How does a binder grip a surface made of an exposed strand, the side of a helix and the loops beside them? The strand offers backbone groups for hydrogen bonding, while the helix mixes oily and polar side chains, so shape and chemistry must be matched together. That is the problem posed by this site on the small ribosomal subunit protein eS24 from Candidatus Bathyarchaeota archaeon, and the binder here is a nanobody. All structures and effects come from comparing computer predictions of the interface, and none has been measured.

The target sequence, which may be one domain of the protein, is: MSVLKCQVMNERVNPLLGRREVEFIVHHKNAGTPSRYSIREYFSLNFNVPLEQVYVYSIDTRFGCGISRGIVHIYDTNDVAAKIVPTHIKIRNLKPDERKKYIEEIKRKNFKGKKS

The starting nanobody is: QVQLVESGGGVVQPGRSLRLSCAASGSTSSIKVMGWYRQAPGKQRELVASISTDDGTTNYADSVKGRFTISRDNSKNTMYLQMNSLKPEDTAVYYCYAFASYRDYDGNRIMEAYWGQGTQVTVSS

The predicted pose of the binder on its target:
């Protein structure tokens, strides 16, 4: 329960990309900075949409304020999200341990392709 | 502000049923989603089921699909979780939650989460 209250700064529906684009602020006094994944879960629950359709595109924590500002995209379907969401965003939205494993595997594949 | 009160927990034998209730009071017109989490001793909190107040769309954890049914009585601002074919692994404290969306005094859209105090469900021979 690291996120109790969130302010929606801007909300746009992008029908061409099949997504809702939300700019938000979250206050996290007395708790550590919320992880990208925990914010992803918060919006998934709040909008009652499967996690695979929710992606935090950016998050920026203001120094010393206990405030984070970010952008989350909520897709109409999993298929649309899978087609549209860039790989680096998918990776950043993974659980921390899963993200670390994925990044290491990609680096190994890229090194083999270049060095050979 | 929203207050949530759970009821209906208890001790039952495996294979039996329980029905949990969650009554919402206060600024209930702002509630957009209601649902249930559970937490067993030594385990992380697990989402069980959720329901949208506008269109009634439901979601369930894979572990409870086909056994649990979430429903809502719009006239009473009360949500129910019918738990059938209970198993010992369903033993947990069950928490009602609600997500509200409203505009504050300055016109900003606020999304706010509320949780109840929990009700114990114990499935034991």
């Amino acid at each position: 329960m690291s996120v109790l209250k969130c302010q929606v700064m801007n909300e746009r529906v992008n029908p061409l990309l099949g997504r809702r684009e939300v700019e938000f602020i979250v206050h996290h006094k007395n708790a550590g900075t919320p992880s990208r994944y925990s914010i992803r879960e918060y919006f998934s629950l709040n909008f009652n949409v499967p996690l695979e359709q929710v992606y935090v595109y950016s998050i920026d924590t203001r120094f010393g304020c206990g405030i984070s500002r970010g952008i989350v995209h909520i897709y109409d379907t999993n298929d649309v999200a899978a087609k549209i969401v860039p790989t680096h965003i998918k990776i950043r939205n993974l659980k921390p341990d899963e993200r670390k494993k994925y990044i290491e595997e990609i680096k190994r594949k890229n090194f083999k392709g270049k060095k050979s | 502000q929203v207050q949530l009160v759970e009821s209906g927990g208890g001790v039952v034998q495996p294979g039996r049923s329980l029905r949990l209730s969650c009554a919402a009071s206060g600024s209930t017109s702002s509630i957009k989603v209601m649902g249930w989490y559970r937490q067993a001793p030594g385990k992380q909190r697990e989402l069980v089921a959720s329901i949208s107040t506008d269109d009634g769309t439901t979601n369930y954890a894979d572990s409870v699909k086909g056994r649990f049914t979430i429903s809502r009585d719009n006239s009473k601002n009360t949500m129910y979780l019918q738990m059938n074919s209970l198993k010992p692994e369903d033993t947990a404290v069950y928490y009602c939650y609600a997500f509200a969306s409203y505009r504050d005094y300055d016109g900003n859209r606020i999304m706010e989460a509320y949780w109840g105090q929990g009700t114990q469900v114990t499935v034991s021979s």

Residues are numbered sequentially along each chain, without an antibody numbering scheme. At the outset, the nanobody's CDR3 loop runs alongside target residues Leu4 to Val8. CDR3 and framework side chains meet the target helix around Leu45, and CDR1 and CDR2 gather at target Asn48. Each variant is made from, and compared with, the working design, meaning the best one so far.

What does p.Met111Leu do in CDR3? Binder Met111 pairs its backbone with target Cys6, hydrogen-bonds through its backbone to Tyr42, and nestles among Cys6, Val8, Tyr42, Phe43, Asn46 and Phe47.

Result: The mutation is predicted to stabilize the complex, and this variant becomes the working design. Leucine keeps the backbone bonds and all those neighbours except Phe47. A less flexible hydrophobic side chain may cost less to settle between strand and helix.

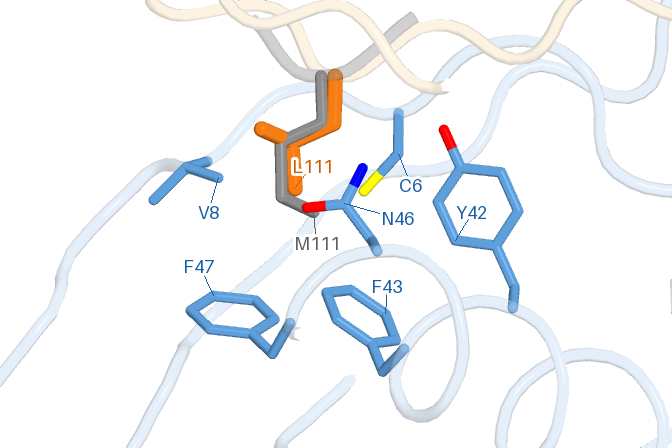
The site of p.Met111Leu, with the old side chain in gray, the new one in orange, and target Cys6, Val8, Tyr42, Phe43, Asn46 and Phe47 in blue. Throughout, dashed lines are the polar contacts of just the one model drawn; only those that persist from model to model count as bonds in the text.

How does p.Ile110Leu fare next door? Binder Ile110 lies against Lys5 and Gln7 of the target strand.

Result: It is predicted to be strongly deleterious and is dropped. Leucine touches the same residues, although binder Ala113 loses its side-chain contact with target Leu4. The contacts do not explain so large an effect.

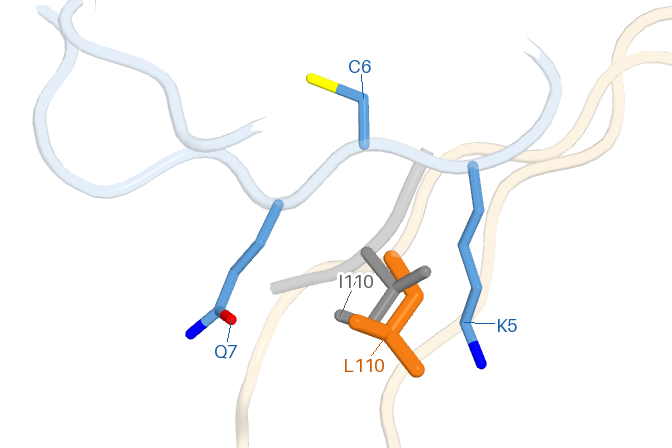
The p.Ile110Leu mutation beside target Lys5, Cys6 and Gln7.

What about p.Ile110Met, which puts an unbranched side chain where isoleucine meets target Lys5 and Gln7?

Result: The prediction is neutral, and Ile110 stays. Methionine preserves both contacts, perhaps because it can flex into a fit that leucine cannot reach. Branching next to the backbone, which often suits strands, therefore seems not to be required here.

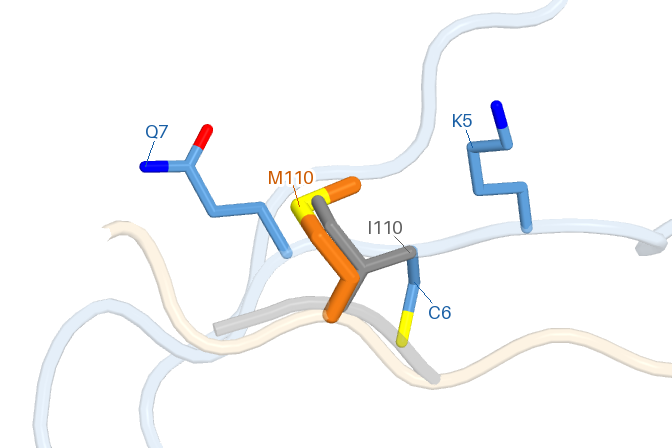
Position 110 in p.Ile110Met, with target Lys5, Cys6 and Gln7.

What happens when p.Thr57Asp places a charge in CDR2? The backbone of binder Thr57 hydrogen-bonds to target Asn48.

Result: This variant is expected to reduce affinity and is set aside. Aspartate only grazes Asn48, and binder Ser52 also loses its hydrogen bond to that residue. The new side chain may shift the loop enough to misalign both groups.

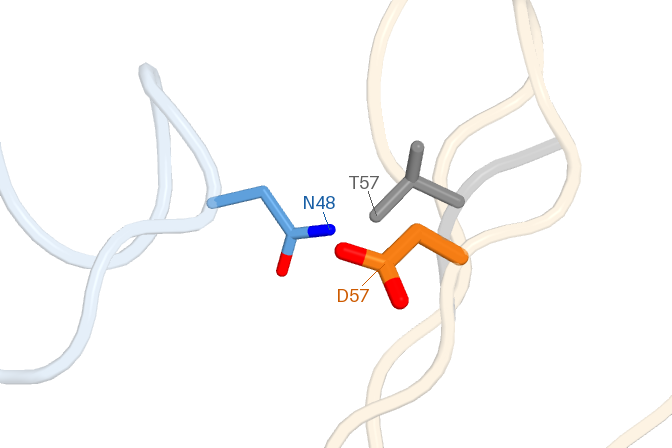
The p.Thr57Asp mutation near target Asn48.

How does the complex respond to p.Tyr102Asn? Binder Tyr102, in CDR3, makes only glancing contact with target Lys5.

Result: The mutation is predicted to destabilize the complex severely, so tyrosine remains. Asparagine has no lasting contact with the target. Elsewhere, the working design's hydrogen bond from binder Asn108 to target Gln7 disappears, as does Ala113's side-chain contact with target Leu4. The ring may brace CDR3, which would make it matter more than its direct contact suggests.

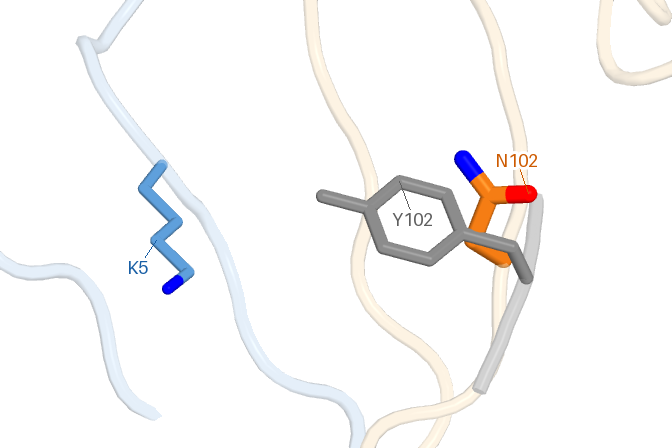
A close view of p.Tyr102Asn and target Lys5.

What follows from p.Phe99Leu? The ring of binder Phe99, in CDR3, rests on Tyr42, Leu45 and Asn46 of the target helix.

Result: A large reduction in affinity is expected, and the mutation is not kept. Leucine reaches Leu45 and Asn46 but not Tyr42. The backbone of binder Glu112 gains a hydrogen bond to Tyr42, but binder Val33 and Ser52 lose hold of target Asn48, and binder Gln44 loses a hydrogen bond to target Lys95. A broad ring probably seats the nanobody on the helix in a way that hydrophobicity alone cannot.

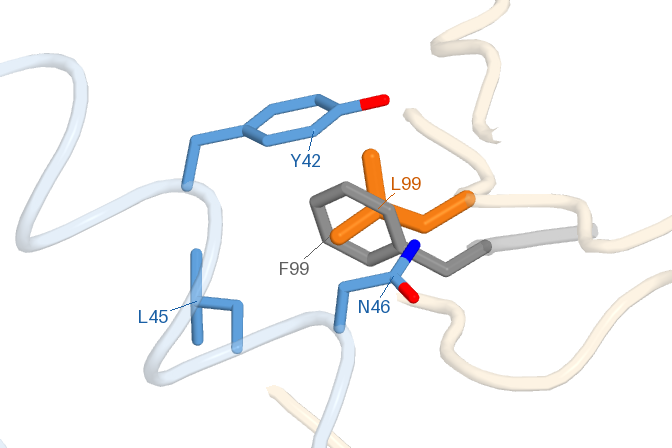
The p.Phe99Leu mutation against target Tyr42, Leu45 and Asn46.

What is the effect of the methyl group added by p.Ser50Thr? Binder Ser50, in CDR2, hydrogen-bonds to target Asn48.

Result: It is predicted to be deleterious, and serine is retained. Threonine still makes the bond, while binder Ala113 slips off the side chain of target Leu4. The extra bulk could nudge the binder, though the local contacts show no clear cause.

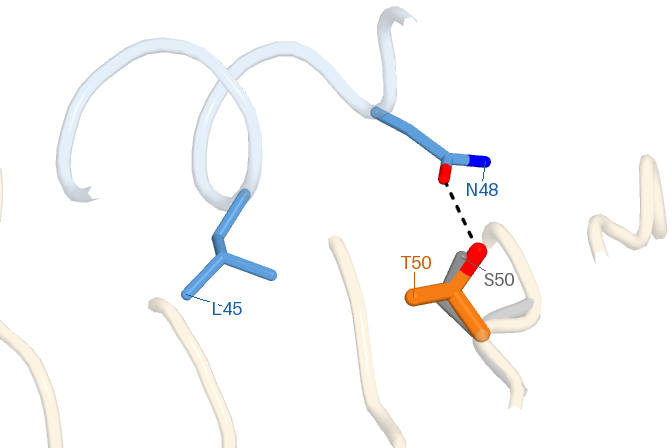
Position 50 in p.Ser50Thr, with target Leu45 and Asn48.

What does a hydroxyl do in p.Ala113Ser? Binder Ala113, near the end of CDR3, pairs its backbone with target Leu4 and also makes nonpolar contact with it.

Result: The change is predicted to destabilize the complex and goes no further. Serine keeps the backbone pairing and adds a hydrogen bond to the backbone of target Val3, but gives up the packing against Leu4. A polar group sheds water in order to bond, so the new link may not repay the lost hydrophobic contact.

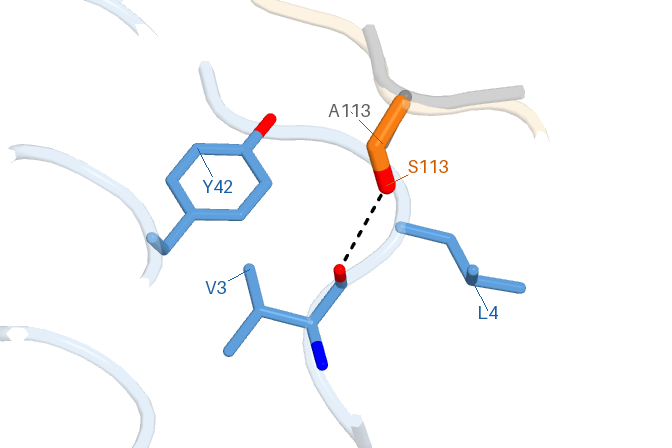
The p.Ala113Ser mutation with target Val3, Leu4 and Tyr42.

Where does p.Asn108Thr lead? Binder Asn108, in CDR3, touches target Gln7 and hydrogen-bonds to it.

Result: The mutation is predicted to be neutral, leaving the working design unchanged. Threonine merely brushes Gln7 and Val8, which suggests that the hydrogen bond contributes little.

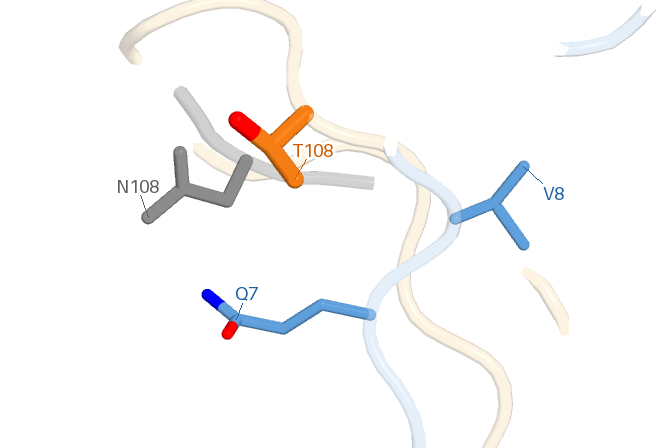
A close view of p.Asn108Thr with target Gln7 and Val8.

And p.Asn108Gln, which lengthens the amide side chain that bonds to target Gln7?

Result: Affinity is expected to fall, so Asn108 stays. Glutamine skims target Gln7, Val8 and Met9. Hydrogen bonds appear from binder Tyr37 to target Glu41 and from the binder's Glu112 backbone to target Tyr42, while Ala113 loses its packing with target Leu4. Since threonine also lacks the Gln7 bond, the greater length and a small shift in the pose are likelier causes.

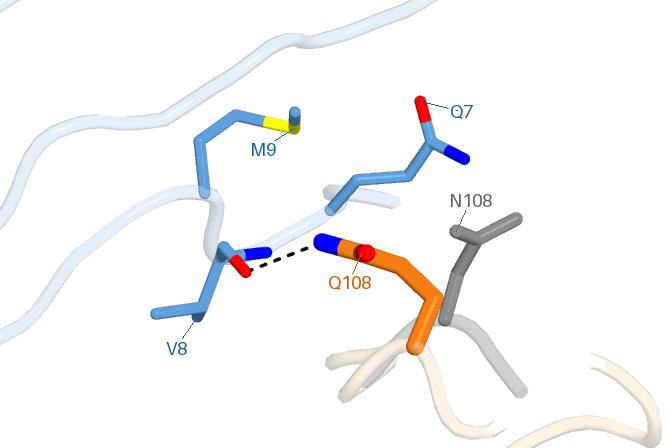
The p.Asn108Gln mutation alongside target Gln7, Val8 and Met9.

What does p.Leu111Tyr do between strand and helix? Binder Leu111 contacts target Cys6, Val8, Tyr42, Phe43 and Asn46, with backbone hydrogen bonds to Cys6 and Tyr42.

Result: This variant is expected to enhance affinity and becomes the working design. Tyrosine keeps those interactions, reaches Phe47 and hydrogen-bonds to target Glu11. Binder Arg109 loses its salt bridge to Glu11, and binder Trp115 gains contact with target Leu45. The ring appears to fill the largely hydrophobic pocket while its hydroxyl finds a polar partner, although their separate contributions are unknown.

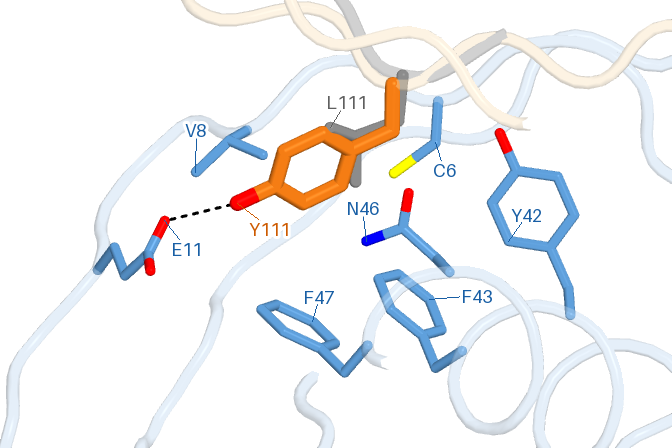
The p.Leu111Tyr mutation among target Cys6, Val8, Glu11, Tyr42, Phe43, Asn46 and Phe47.

How does the larger ring system of p.Tyr111Trp compare? Binder Tyr111 occupies the pocket running from target Cys6 and Val8 to Phe47, and bonds to Glu11.

Result: Tryptophan is predicted to be highly deleterious, and Tyr111 is kept. No reliable binding arrangement emerges, so new contacts cannot be assigned. A pocket that accepts methionine, leucine and tyrosine may be too narrow for a fused ring.

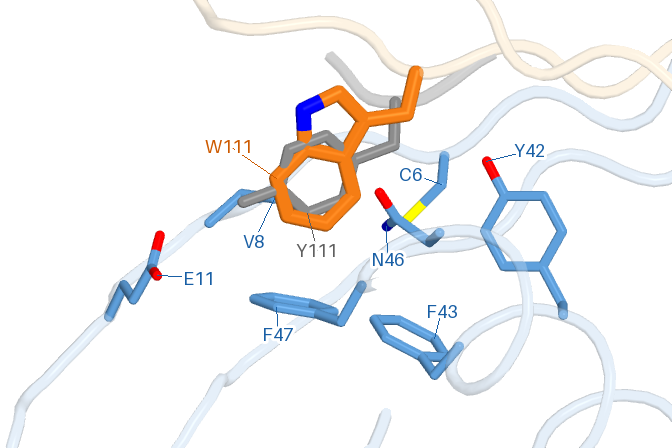
The site of p.Tyr111Trp, with target Cys6, Val8, Glu11, Tyr42, Phe43, Asn46 and Phe47.

What comes of p.Ile110Arg, which introduces a positive charge where binder Ile110 meets target Lys5 and Gln7?

Result: Marked destabilization of the complex is predicted, and the variant is discarded. The nanobody can no longer be placed with confidence. Repulsion from Lys5 is plausible, but leucine's poor showing indicates that this position is sensitive to more than charge.

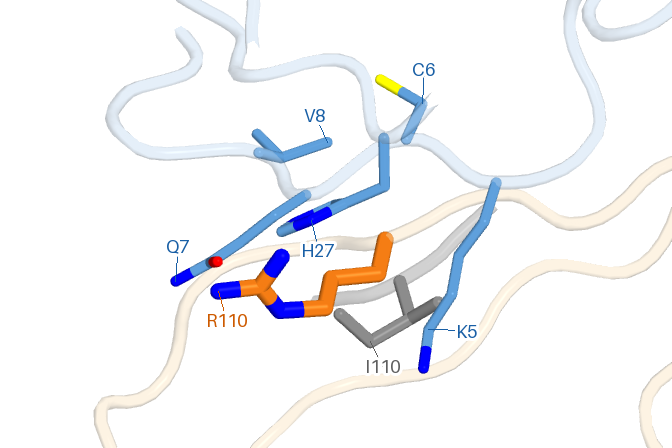
The p.Ile110Arg variant overlaid on the earlier design's pose, with target Lys5, Cys6, Gln7, Val8 and His27.

What happens with p.Phe99Ser, which swaps the binder ring lying on target Tyr42, Leu45 and Asn46 for a small polar group?

Result: It is expected to reduce affinity sharply, so Phe99 remains. Serine touches only Asn46, to which it hydrogen-bonds. Binder Glu112 gains a salt bridge to target Lys5, but binder Leu47, Arg109 and Tyr111 lose their packing with target Leu45, Val8 and Cys6, respectively. As with leucine, removing the ring seems to loosen the wider interface.

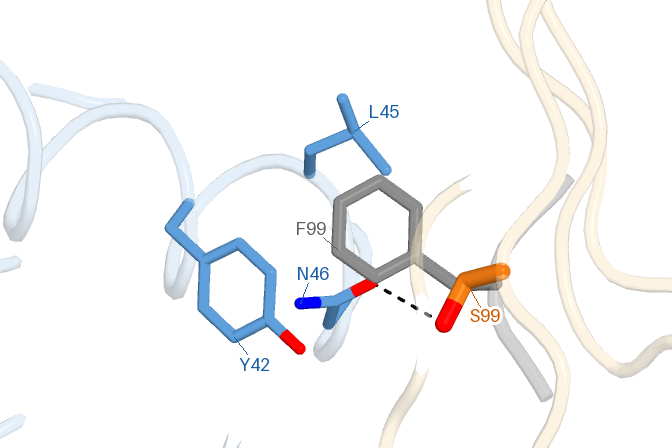
The p.Phe99Ser mutation facing target Tyr42, Leu45 and Asn46.

What does p.Tyr97Ser do at the base of CDR3? Binder Tyr97 presses against target Leu45.

Result: A strongly deleterious effect is predicted, and the mutation is rejected. The modelled binding position is too uncertain to interpret. Serine probably leaves a gap in the hydrophobic cradle that Tyr97 forms around Leu45 with binder Tyr37, Leu47 and Phe99.

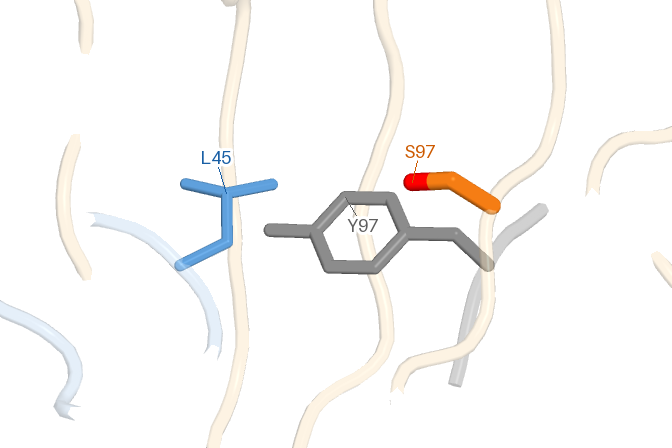
The site of p.Tyr97Ser beside target Leu45.

How does p.Asn59Thr fare in CDR2? Binder Asn59 hydrogen-bonds to both the backbone and the side chain of target Asn48.

Result: The mutation is predicted to destabilize the complex greatly, and asparagine stays. No trustworthy arrangement of the partners is found. Threonine's shorter side chain probably cannot reproduce the reach and the donor and acceptor geometry of the amide.

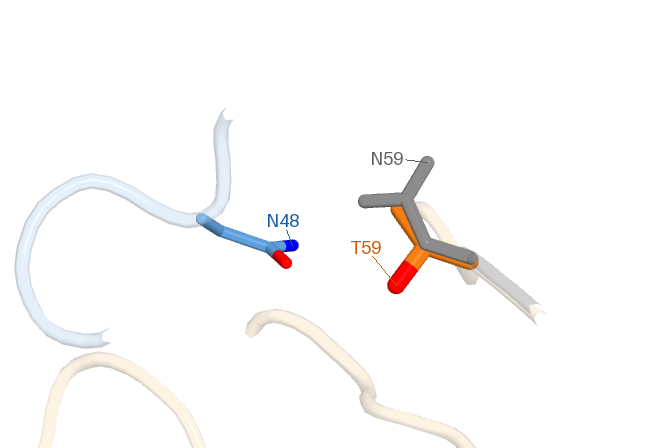
The p.Asn59Thr variant superimposed on the earlier design's pose, with target Asn48.

The best design overall differs from the start only by p.Met111Tyr, reached by way of leucine. It is predicted to stabilize the complex substantially relative to the starting nanobody, though confidence in its interface is only moderate.

Its sequence is: QVQLVESGGGVVQPGRSLRLSCAASGSTSSIKVMGWYRQAPGKQRELVASISTDDGTTNYADSVKGRFTISRDNSKNTMYLQMNSLKPEDTAVYYCYAFASYRDYDGNRIYEAYWGQGTQVTVSS

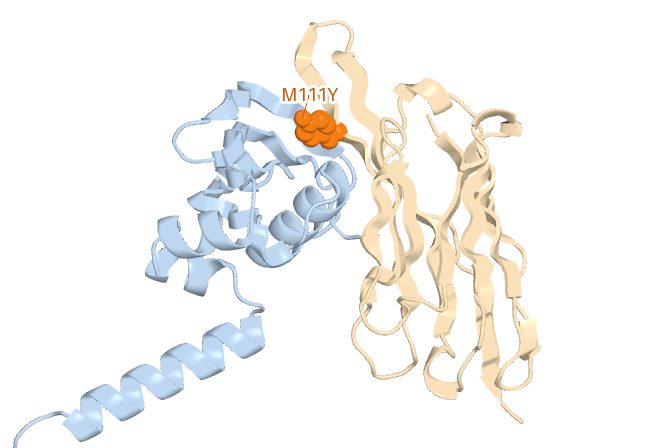
The whole final complex, with the target in pale blue, the binder in pale orange and the changed side chain, Tyr111, as orange spheres.

What, then, does this target want from a binder? The predictions favor a CDR3 whose backbone at 109, 111 and 113 pairs with target Val8, Cys6 and Leu4. Binder position 111 fills the pocket between strand and helix, where tyrosine, able to reach target Glu11, does best of the residues tried. Aromatic rings are favored at binder 97 and 99 against the helix around Leu45, and at 102, possibly to support the loop. Position 110 takes isoleucine or methionine, 113 prefers alanine to serine, and 108 accepts asparagine or threonine. Target Asn48 is best met by the existing polar CDR2 residues, Ser50, Ser52 and Asn59, with Thr57 left in place.

The predictions argue against tryptophan at 111, leucine or arginine at 110, glutamine at 108, aspartate at 57, threonine at 50 or 59, and removing the rings at 97, 99 or 102. They also warn against trading close hydrophobic contact for a new hydrogen bond.